The target is Cupin from Chloropicon, with the sequence: MPPLEKQTFGQGDVKDFPKAQVVTNIHSNFRISKLTVQPGWKWSECIKPLAGTDSCQVAHCGVVTEGSMCVKMEDGTEQTFNAGDSFYIPPGHDGWVVGDTPMVGYEFATRSENVWNTDKKE

The starting nanobody, numbered sequentially rather than by an antibody scheme, is: EVQLVESGGGLVQAGESLRLSCAASGSTDLIYEIGWYRQPPGKQREGVAAIFLGYLEEYAESVKGRFAISKANAKNTVYLQMNSLRPEDTAVYYCKVIQYGKHYWGQGTQVTVSS

Computed backbone of the complex, before any changes:
């Protein structure tokens, strides 16, 4: 049984990307990631050059605590998430920060529940 | 340019474990995906486990709960811990990186699981 634990996000595993920062804390079998995403960030502009895919193929589950993010699915459906909203975003999307306020959100997963999108070949 | 070298393959009995290593060298900034694919005999190459954007771990359904991917930050090395191996896990295992839209593959390491 893992002990009672605390980890401040400022001391987590930090990854910097164009206009975005992700800090990850791992507790036992759980991953909690804080995303700070700047105005002007858009997946198709900032991450797509790294990925080489037409859209984001990673599922996300979490909450928005500050700012807003708009998500557009490949089928054209669109949703804006604001502070206080929880979300599940399936594979096959684009997303961008809305307005001039950074979006701050937290993504959660158990590390054993993520299922790879195996349609990606080569 | 990224160069990938796998190691750790071999012959084991069903139910045993192996750990694969992939050492990445060269220009390794802003890696989108680093992970493992496998090609079973007579079948197409399939994804096994990967880390996306340095934090998002994903697994094929058939290995979930048995395999674990991990990364050694100081050495640009990724590991695949394979537990409770089954004969259907027999394959050539390849390390793969995606960086700036380009795909890099290692030479592969053979894993054979006998019953």
């Amino acid at each position: 049984m893992p002990p009672l634990e605390k980890q401040t996000f400022g001391q987590g595993d930090v990854k910097d990307f164009p206009k975005a920062q992700v800090v990850t804390n791992i507790h036992s079998n759980f991953r909690i990631s804080k995303l700070t995403v700047q105005p002007g960030w858009k997946w198709s502009e900032c991450i797509k050059p790294l990925a080489g895919t037409d859209s984001c193929q990673v599922a996300h589950c979490g909450v928005v605590t500050e700012g807003s993010m708009c998500v557009k699915m490949e089928d054209g459906t669109e949703q804006t998430f604001n502070a206080g909203d929880s979300f599940y975003i399936p594979p096959g999307h684009d997303g961008w920060v809305v307005g001039d306020t950074p979006m701050v959100g937290y993504e959660f997963a158990t590390r054993s529940e993520n299922v790879w999108n195996t349609d990606k070949k080569e | 340019e990224v160069q990938l070298v796998e190691s750790g393959g071999g012959l084991v009995q069903a139910g045993e474990s192996l750990r694969l290593s992939c050492a990445a060298s060269g220009s390794t900034d802003l890696i989108y995906e680093i992970g493992w694919y496998r090609q079973p005999p007579g079948k197409q190459r399939e994804g096994v486990a990967a880390i996306f954007l340095g934090y998002l771990e994903e697994y094929a359904e058939s290995v979930k709960g048995r395999f674990a991917i991990s990364k050694a930050n100081a050495k640009n090395t990724v590991y695949l811990q394979m537990n409770s191996l089954r004969p259907e896990d027999t394959a050539v295992y390849y390390c793969k990186v995606i960086q700036y839209g380009k795909h890099y593959w290692g030479q592969g390491t053979q894993v054979t699981v006998s019953s």

All structures and outcomes described here are computed predictions, and none has been confirmed by experiment.

Design 1, p.Leu56Gly + p.Glu58Asn + p.Tyr100Asn, is strongly disfavored by the calculation relative to the starting nanobody, which remains the running best. Originally, CDR2 residues Leu56 and Glu58 rest against target Val58 and Trp116, respectively, and CDR3 Tyr100 against target Leu50. The variant cannot be placed reliably, perhaps because three contacting side chains shrink at once.

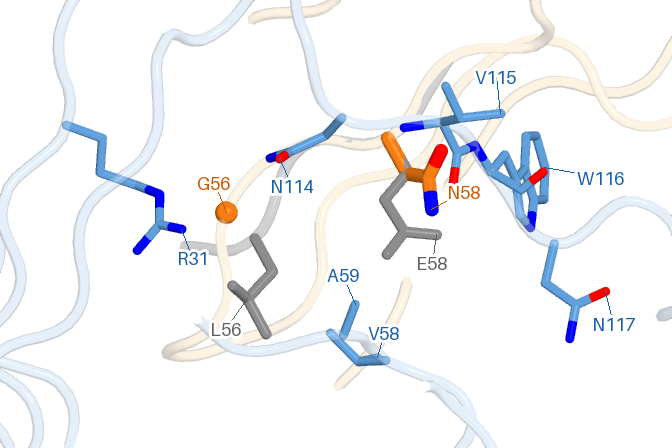
Edits p.Glu58Asn + p.Leu56Gly are overlaid on the earlier pose, with old side chains gray, new ones orange, and target residues, including Val58 and Trp116, blue. Only one of the repeated predictions is pictured each time, with dashes for its possible hydrogen bonds; only those that persist from model to model count as bonds in the text.

Design 2, p.Tyr32Gly + p.Lys96Arg + p.Gly101Lys, is also heavily disfavored. CDR1 Tyr32 had covered the target's helical Ile47, Leu50 and Ala51. In CDR3, Lys96 met target Glu122, and Gly101 formed backbone hydrogen bonds with target Pro49 and Leu50. No dependable pose remains, plausibly because the helical patch loses an aromatic partner and is crowded by lysine.

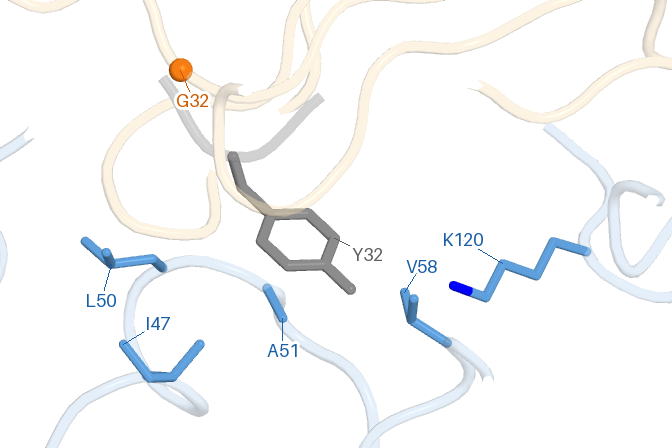
Edit p.Tyr32Gly is overlaid on the earlier pose beside target Ile47, Leu50 and Ala51.

With p.Glu33Met + p.Leu56Ile + p.Tyr100Lys, design 3 is favored and becomes the running best. Ile56 keeps the hydrophobic contact with target Val58. CDR1 Met33 gives up glutamate's marginal contact with target Trp116, and Lys100 only grazes target Pro49 and Leu50. Elsewhere, binder Leu30 leaves target Phe17, Phe52 leaves target Trp116, and Tyr55 loses its hydrogen bond to target Glu107. These contacts do not explain the gain.

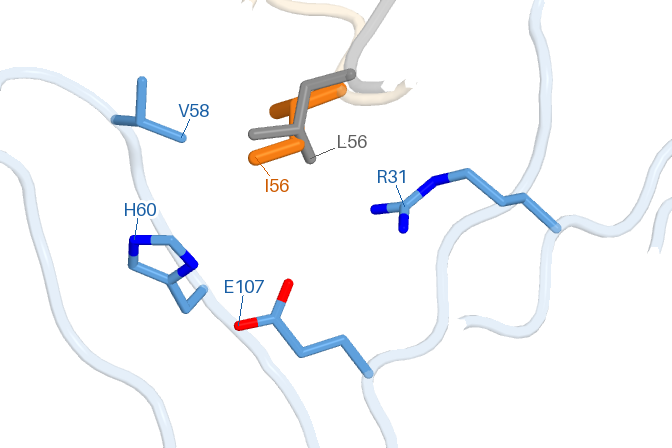
Edit p.Leu56Ile is shown with target Arg31, Val58 and His60.

Design 4 introduces p.Tyr32Leu + p.Tyr59Ser, which the calculation strongly disfavors. Its placement is uncertain. Because CDR2 Tyr59 only brushes target Ser112 in the running best, the likelier cause is at position 32, where leucine may not replace a broad ring against the target helix.

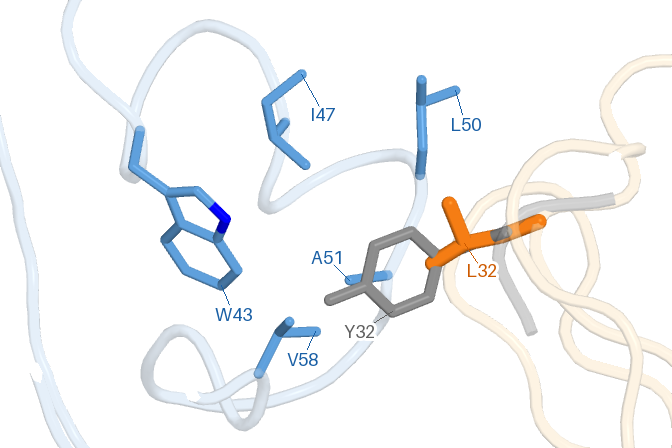
Edit p.Tyr32Leu appears beside target Ile47, Leu50 and Ala51.

In design 5, p.Tyr32Phe + p.Ile98Leu + p.Gly101Asn is disfavored by a wide margin. All three original residues engage the helical patch, with CDR3 Ile98 against target Ala51, and no credible pose survives their replacement. The patch may demand a precise fit, although the individual effects cannot be separated.

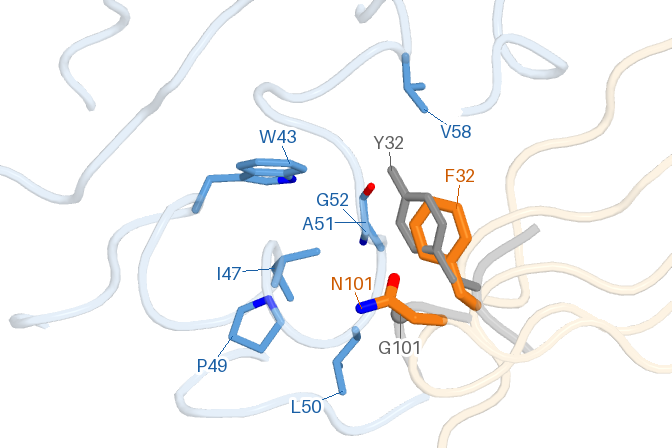
Edits p.Tyr32Phe + p.Gly101Asn are drawn with target Pro49, Leu50 and Ala51.

Design 6 pairs p.Tyr32Phe + p.Tyr55Asn and is strongly disfavored. CDR2 Tyr55 had lain across target strand residues Val22, Arg31 and Ser33, with a backbone hydrogen bond to that arginine. The variant has no reliable pose. Asparagine probably covers this surface poorly, but losing the Tyr32 hydroxyl may also matter.

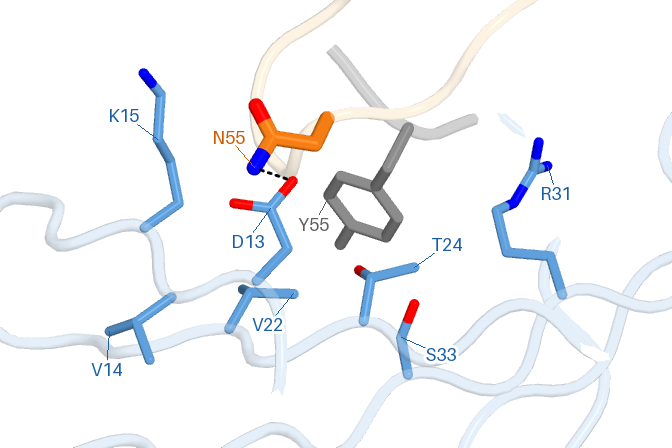
Edit p.Tyr55Asn is shown near target Val22, Arg31 and Ser33.

For design 7, p.Tyr55Phe + p.Tyr59Asp + p.Gln99Gly, the calculation is again sharply unfavorable. The complex is poorly defined, even though phenylalanine preserves the ring at position 55 and Tyr59 and CDR3 Gln99 had only skimmed target Ser112 and Leu50. The missing hydroxyl, added charge or greater loop flexibility could each contribute.

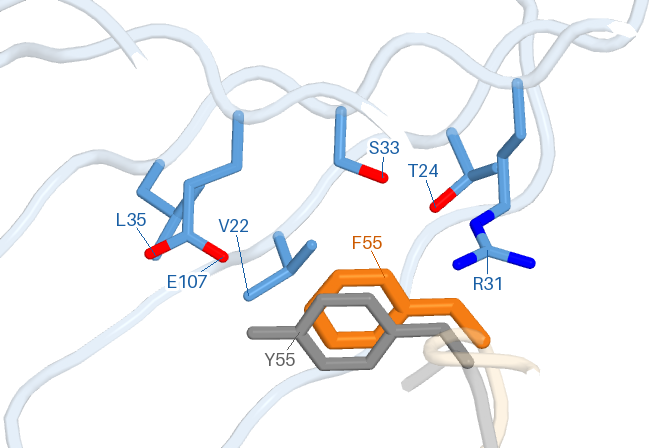
Edit p.Tyr55Phe appears with target Val22, Arg31, Ser33 and Glu107.

Design 8, p.Tyr55Ala + p.Ile56Val + p.Lys100Leu, is heavily disfavored. No trustworthy pose emerges. Lys100 was peripheral, so the loss more plausibly reflects stripping the ring from the target strands and shortening the side chain against target Val58.

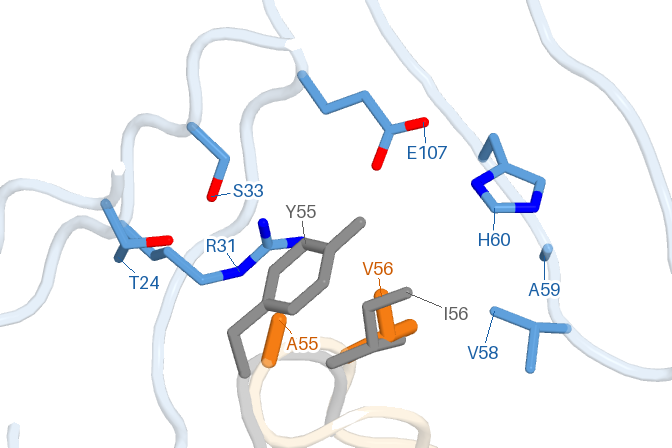
Edits p.Tyr55Ala + p.Ile56Val are overlaid on the earlier pose near target Arg31, Ser33 and Val58.

Design 9 carries p.Phe52Ala + p.Ile56Gly, and the calculation strongly disfavors it. Both CDR2 residues had pressed against target Val58. Truncating them together probably leaves that hydrophobic side chain uncovered, consistent with the absence of a settled pose.

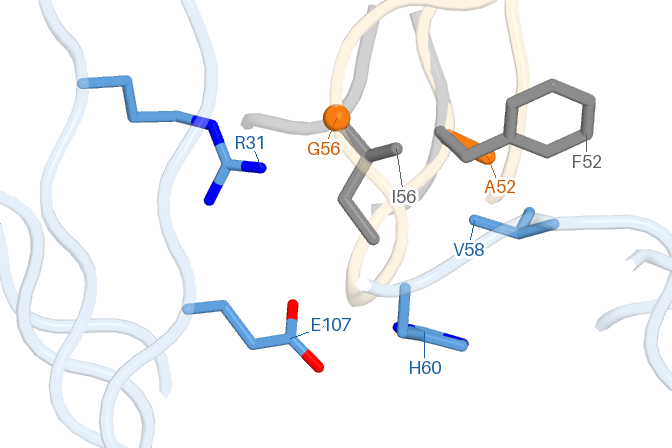
Edits p.Ile56Gly + p.Phe52Ala are overlaid on the earlier pose around target Val58 and His60.

Design 10 carries p.Phe52Ile + p.His103Asn and is strongly favored, becoming the running best. Ile52 retains the contact with target Val58, while CDR3 Asn103 loses histidine's faint contacts with target Ala51 and Gly52. The nanobody shifts, and its Phe67 gains a backbone hydrogen bond to target Ser112. A branched aliphatic side chain may suit the valine better than a ring, but neither edit is tested alone.

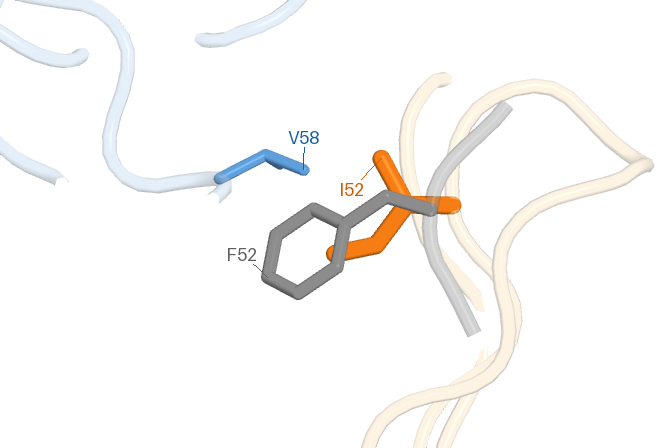
Edit p.Phe52Ile is shown beside target Val58.

In design 11, p.Leu53Lys + p.Tyr55Gly is disfavored by a large margin. CDR2 Leu53 had made a nonpolar contact with target Phe17. Placing a charge there while removing the Tyr55 ring plausibly undermines neighboring contacts, and the nanobody can no longer be positioned with confidence.

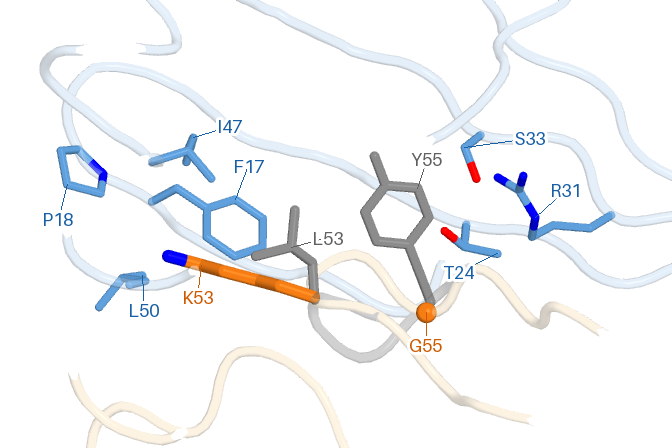
Edits p.Tyr55Gly + p.Leu53Lys are overlaid on the earlier pose near target Phe17, Arg31 and Ser33.

Design 12, p.Gly54Asp + p.Tyr55Glu + p.Gly101Tyr, is strongly disfavored. CDR2 Gly54 had lightly touched target Lys15, yet offering that lysine an acidic partner yields no reliable pose. Any attraction may be outweighed by losing the Tyr55 ring or by adding bulk where Gly101 approaches the target backbone.

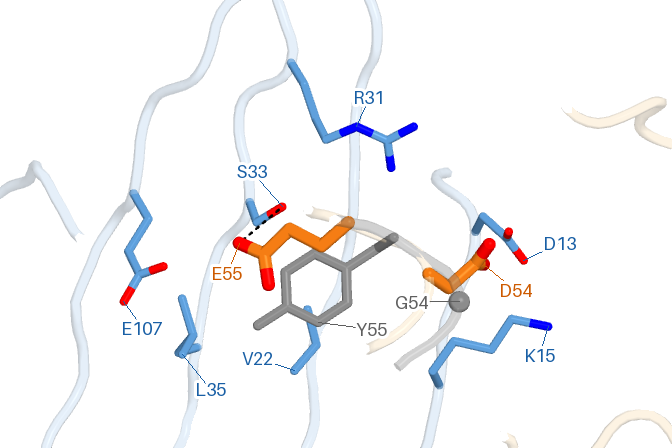
Edits p.Tyr55Glu + p.Gly54Asp appear with target Lys15, Arg31 and Glu107.

Design 13 combines p.Glu58Lys + p.Lys100Tyr + p.Asn103Asp, which the calculation disfavors. Whereas Glu58 only grazed target Gln57, Val58 and Ala59, Lys58 lies against target Asn114, Val115 and Trp116. Tyr100 settles on target Leu50, and position 103 still lacks a steady partner. The shifted pose restores contacts through binder Leu30, Tyr37 and Tyr55 but loses the Phe67 hydrogen bond. Richer contacts thus need not mean a better prediction.

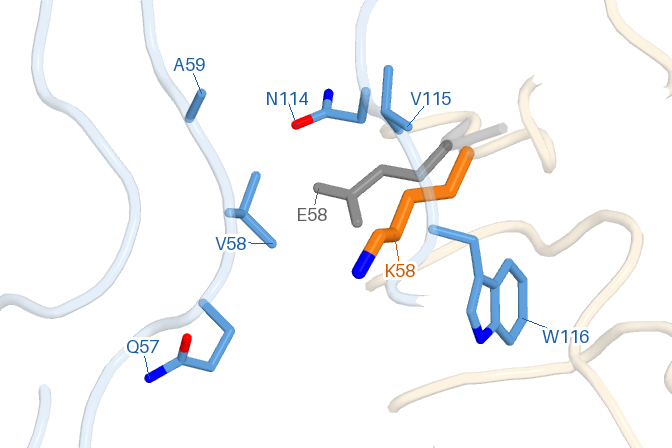
Edit p.Glu58Lys is drawn with target Asn114, Val115 and Trp116.

Design 14, p.Asp29Ser + p.Glu58Gln, is essentially neutral, leaving design 10 as the running best. CDR1 position 29 has no lasting target contact with either side chain. Gln58 reaches target Trp116 as the pose moves, but binder Phe67 loses its bond to target Ser112, possibly an even exchange.

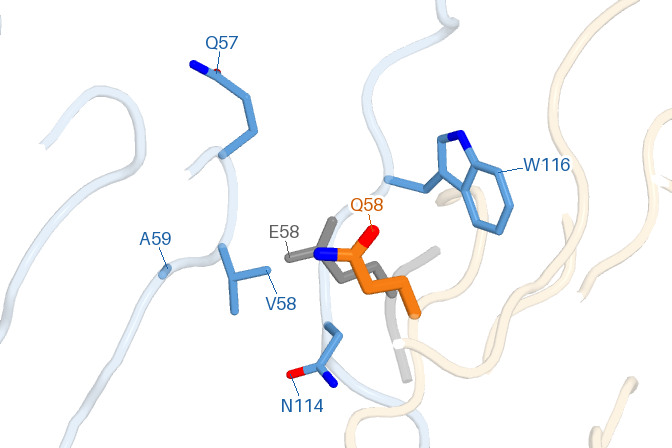
Edit p.Glu58Gln is shown near target Val58 and Trp116.

With p.Ile34Val + p.Glu58Gln + p.Gln99Arg, design 15 is favored and takes over as the running best. Gln58 again meets target Trp116, now joined by the binder's framework Tyr37 and CDR2 Ala50. In the shifted pose, binder Glu57 gains a backbone hydrogen bond to target Asn114, while the Phe67 bond disappears. CDR1 position 34 has no steady contact before or after, and Arg99, like glutamine, merely brushes target Leu50. Since Gln58 also occurs in the neutral design 14, these other edits may contribute indirectly.

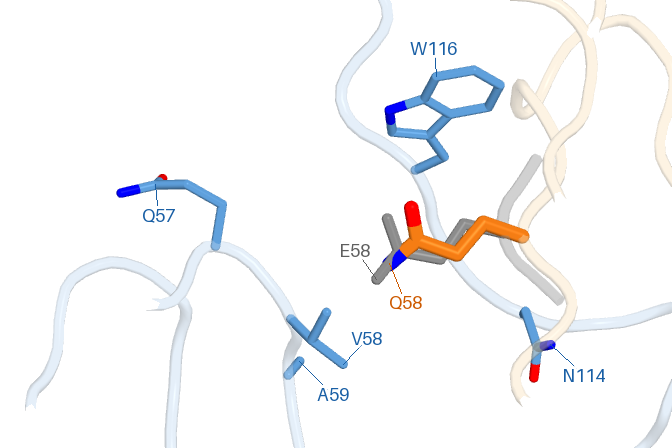
Edit p.Glu58Gln appears beside target Asn114 and Trp116.

Design 16, p.Glu57Asp + p.Gln58Tyr + p.Tyr59Asp, is disfavored. Glu57 had a salt bridge to target Arg111 alongside its bond to target Asn114; the shorter Asp57 pairs with target Arg31 instead, which loses its packing against binder Tyr55. Tyr58 meets target Asn114 rather than Trp116. Asp59 lacks tyrosine's backbone hydrogen bond to target Trp116 and only skims target Arg111 and Ser112. Together, these changes suggest a poorer fit along the target loop.

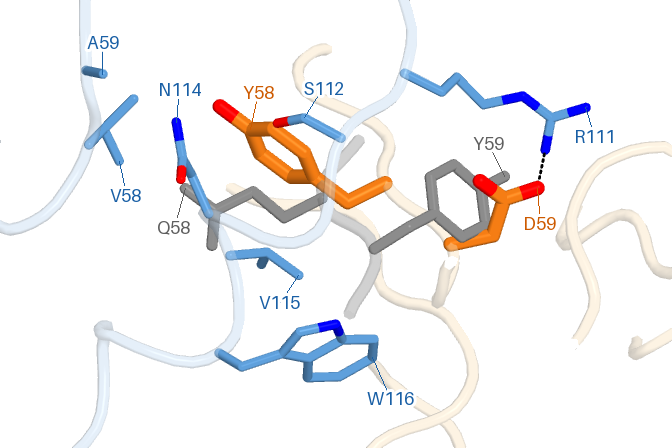
Edits p.Gln58Tyr + p.Tyr59Asp are drawn with target Arg111, Ser112, Asn114 and Trp116.

In design 17, p.Tyr59Val + p.Lys100Leu + p.Gly101Ser is neither favored nor disfavored and is not retained. Val59 gives up packing against target Ser112 but forms backbone hydrogen bonds with target Asn114 and Trp116, and binder Glu61 gains contact with target Val115. Leu100 stays peripheral. Ser101 preserves glycine's backbone bonds and adds hydrogen bonds to the backbone of target Pro49 and Gly52, suggesting room for a small side chain.

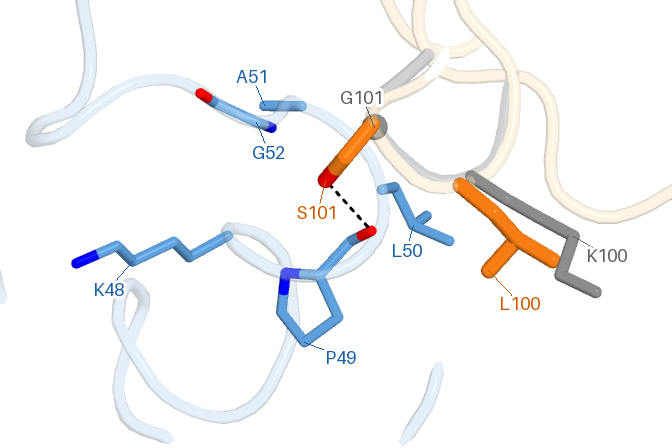
Edits p.Gly101Ser + p.Lys100Leu appear near target Pro49, Leu50 and Gly52.

Design 18 introduces p.Ile52Trp + p.Gly54Gln + p.Tyr59Trp, and the calculation strongly disfavors it. Larger residues replace those facing target Val58, Lys15 and the loop bearing Ser112 and Trp116. Crowding is a reasonable inference, although there is no dependable pose to confirm it.

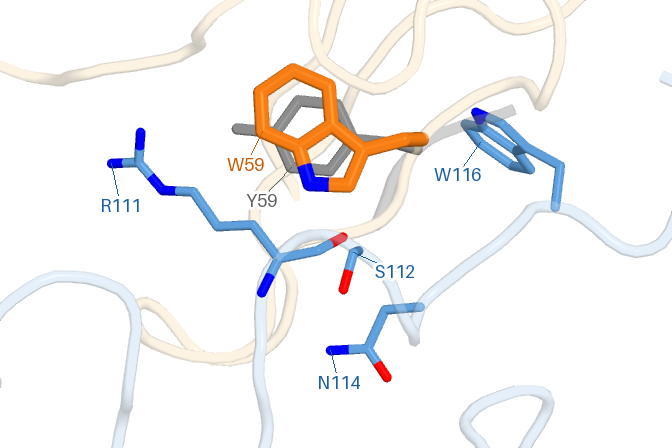
Edit p.Tyr59Trp is shown with target Ser112, Asn114 and Trp116.

The best design overall is design 15, which is strongly favored over the start and has a confidently predicted interface. It carries p.Glu33Met + p.Ile34Val + p.Phe52Ile + p.Leu56Ile + p.Glu58Gln + p.Gln99Arg + p.Tyr100Lys + p.His103Asn.

Its sequence is: EVQLVESGGGLVQAGESLRLSCAASGSTDLIYMVGWYRQPPGKQREGVAAIILGYIEQYAESVKGRFAISKANAKNTVYLQMNSLRPEDTAVYYCKVIRKGKNYWGQGTQVTVSS

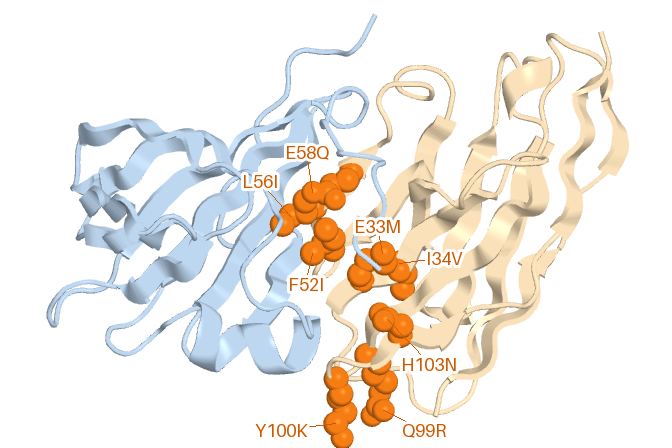
The final complex shows the target in pale blue and the binder in pale orange, with side chains that differ from the start as orange spheres.

The predictions favor an interface centered on CDR2, although combined edits leave each individual preference an inference. Binder Tyr55 covers target Val22, Arg31 and Ser33, nonpolar Leu53 meets target Phe17, and medium-sized hydrophobic residues, here Ile52 and Ile56, sit against target Val58. Along the target loop, binder Glu57 supplies an acidic partner for target Arg111, while binder Tyr37, Ala50, Gln58 and the backbone of position 59, as tyrosine or valine, engage target Trp116. The target's helical patch is best served by binder Tyr32, Ile98 and a glycine or serine at 101, and binder Lys96 and Trp105 meet target Glu122. The calculations disfavor designs that replace the binder's Tyr32 or Tyr55, truncate positions 52 or 56, put bulky residues at 54 or 101, or introduce tryptophan at 52 and 59.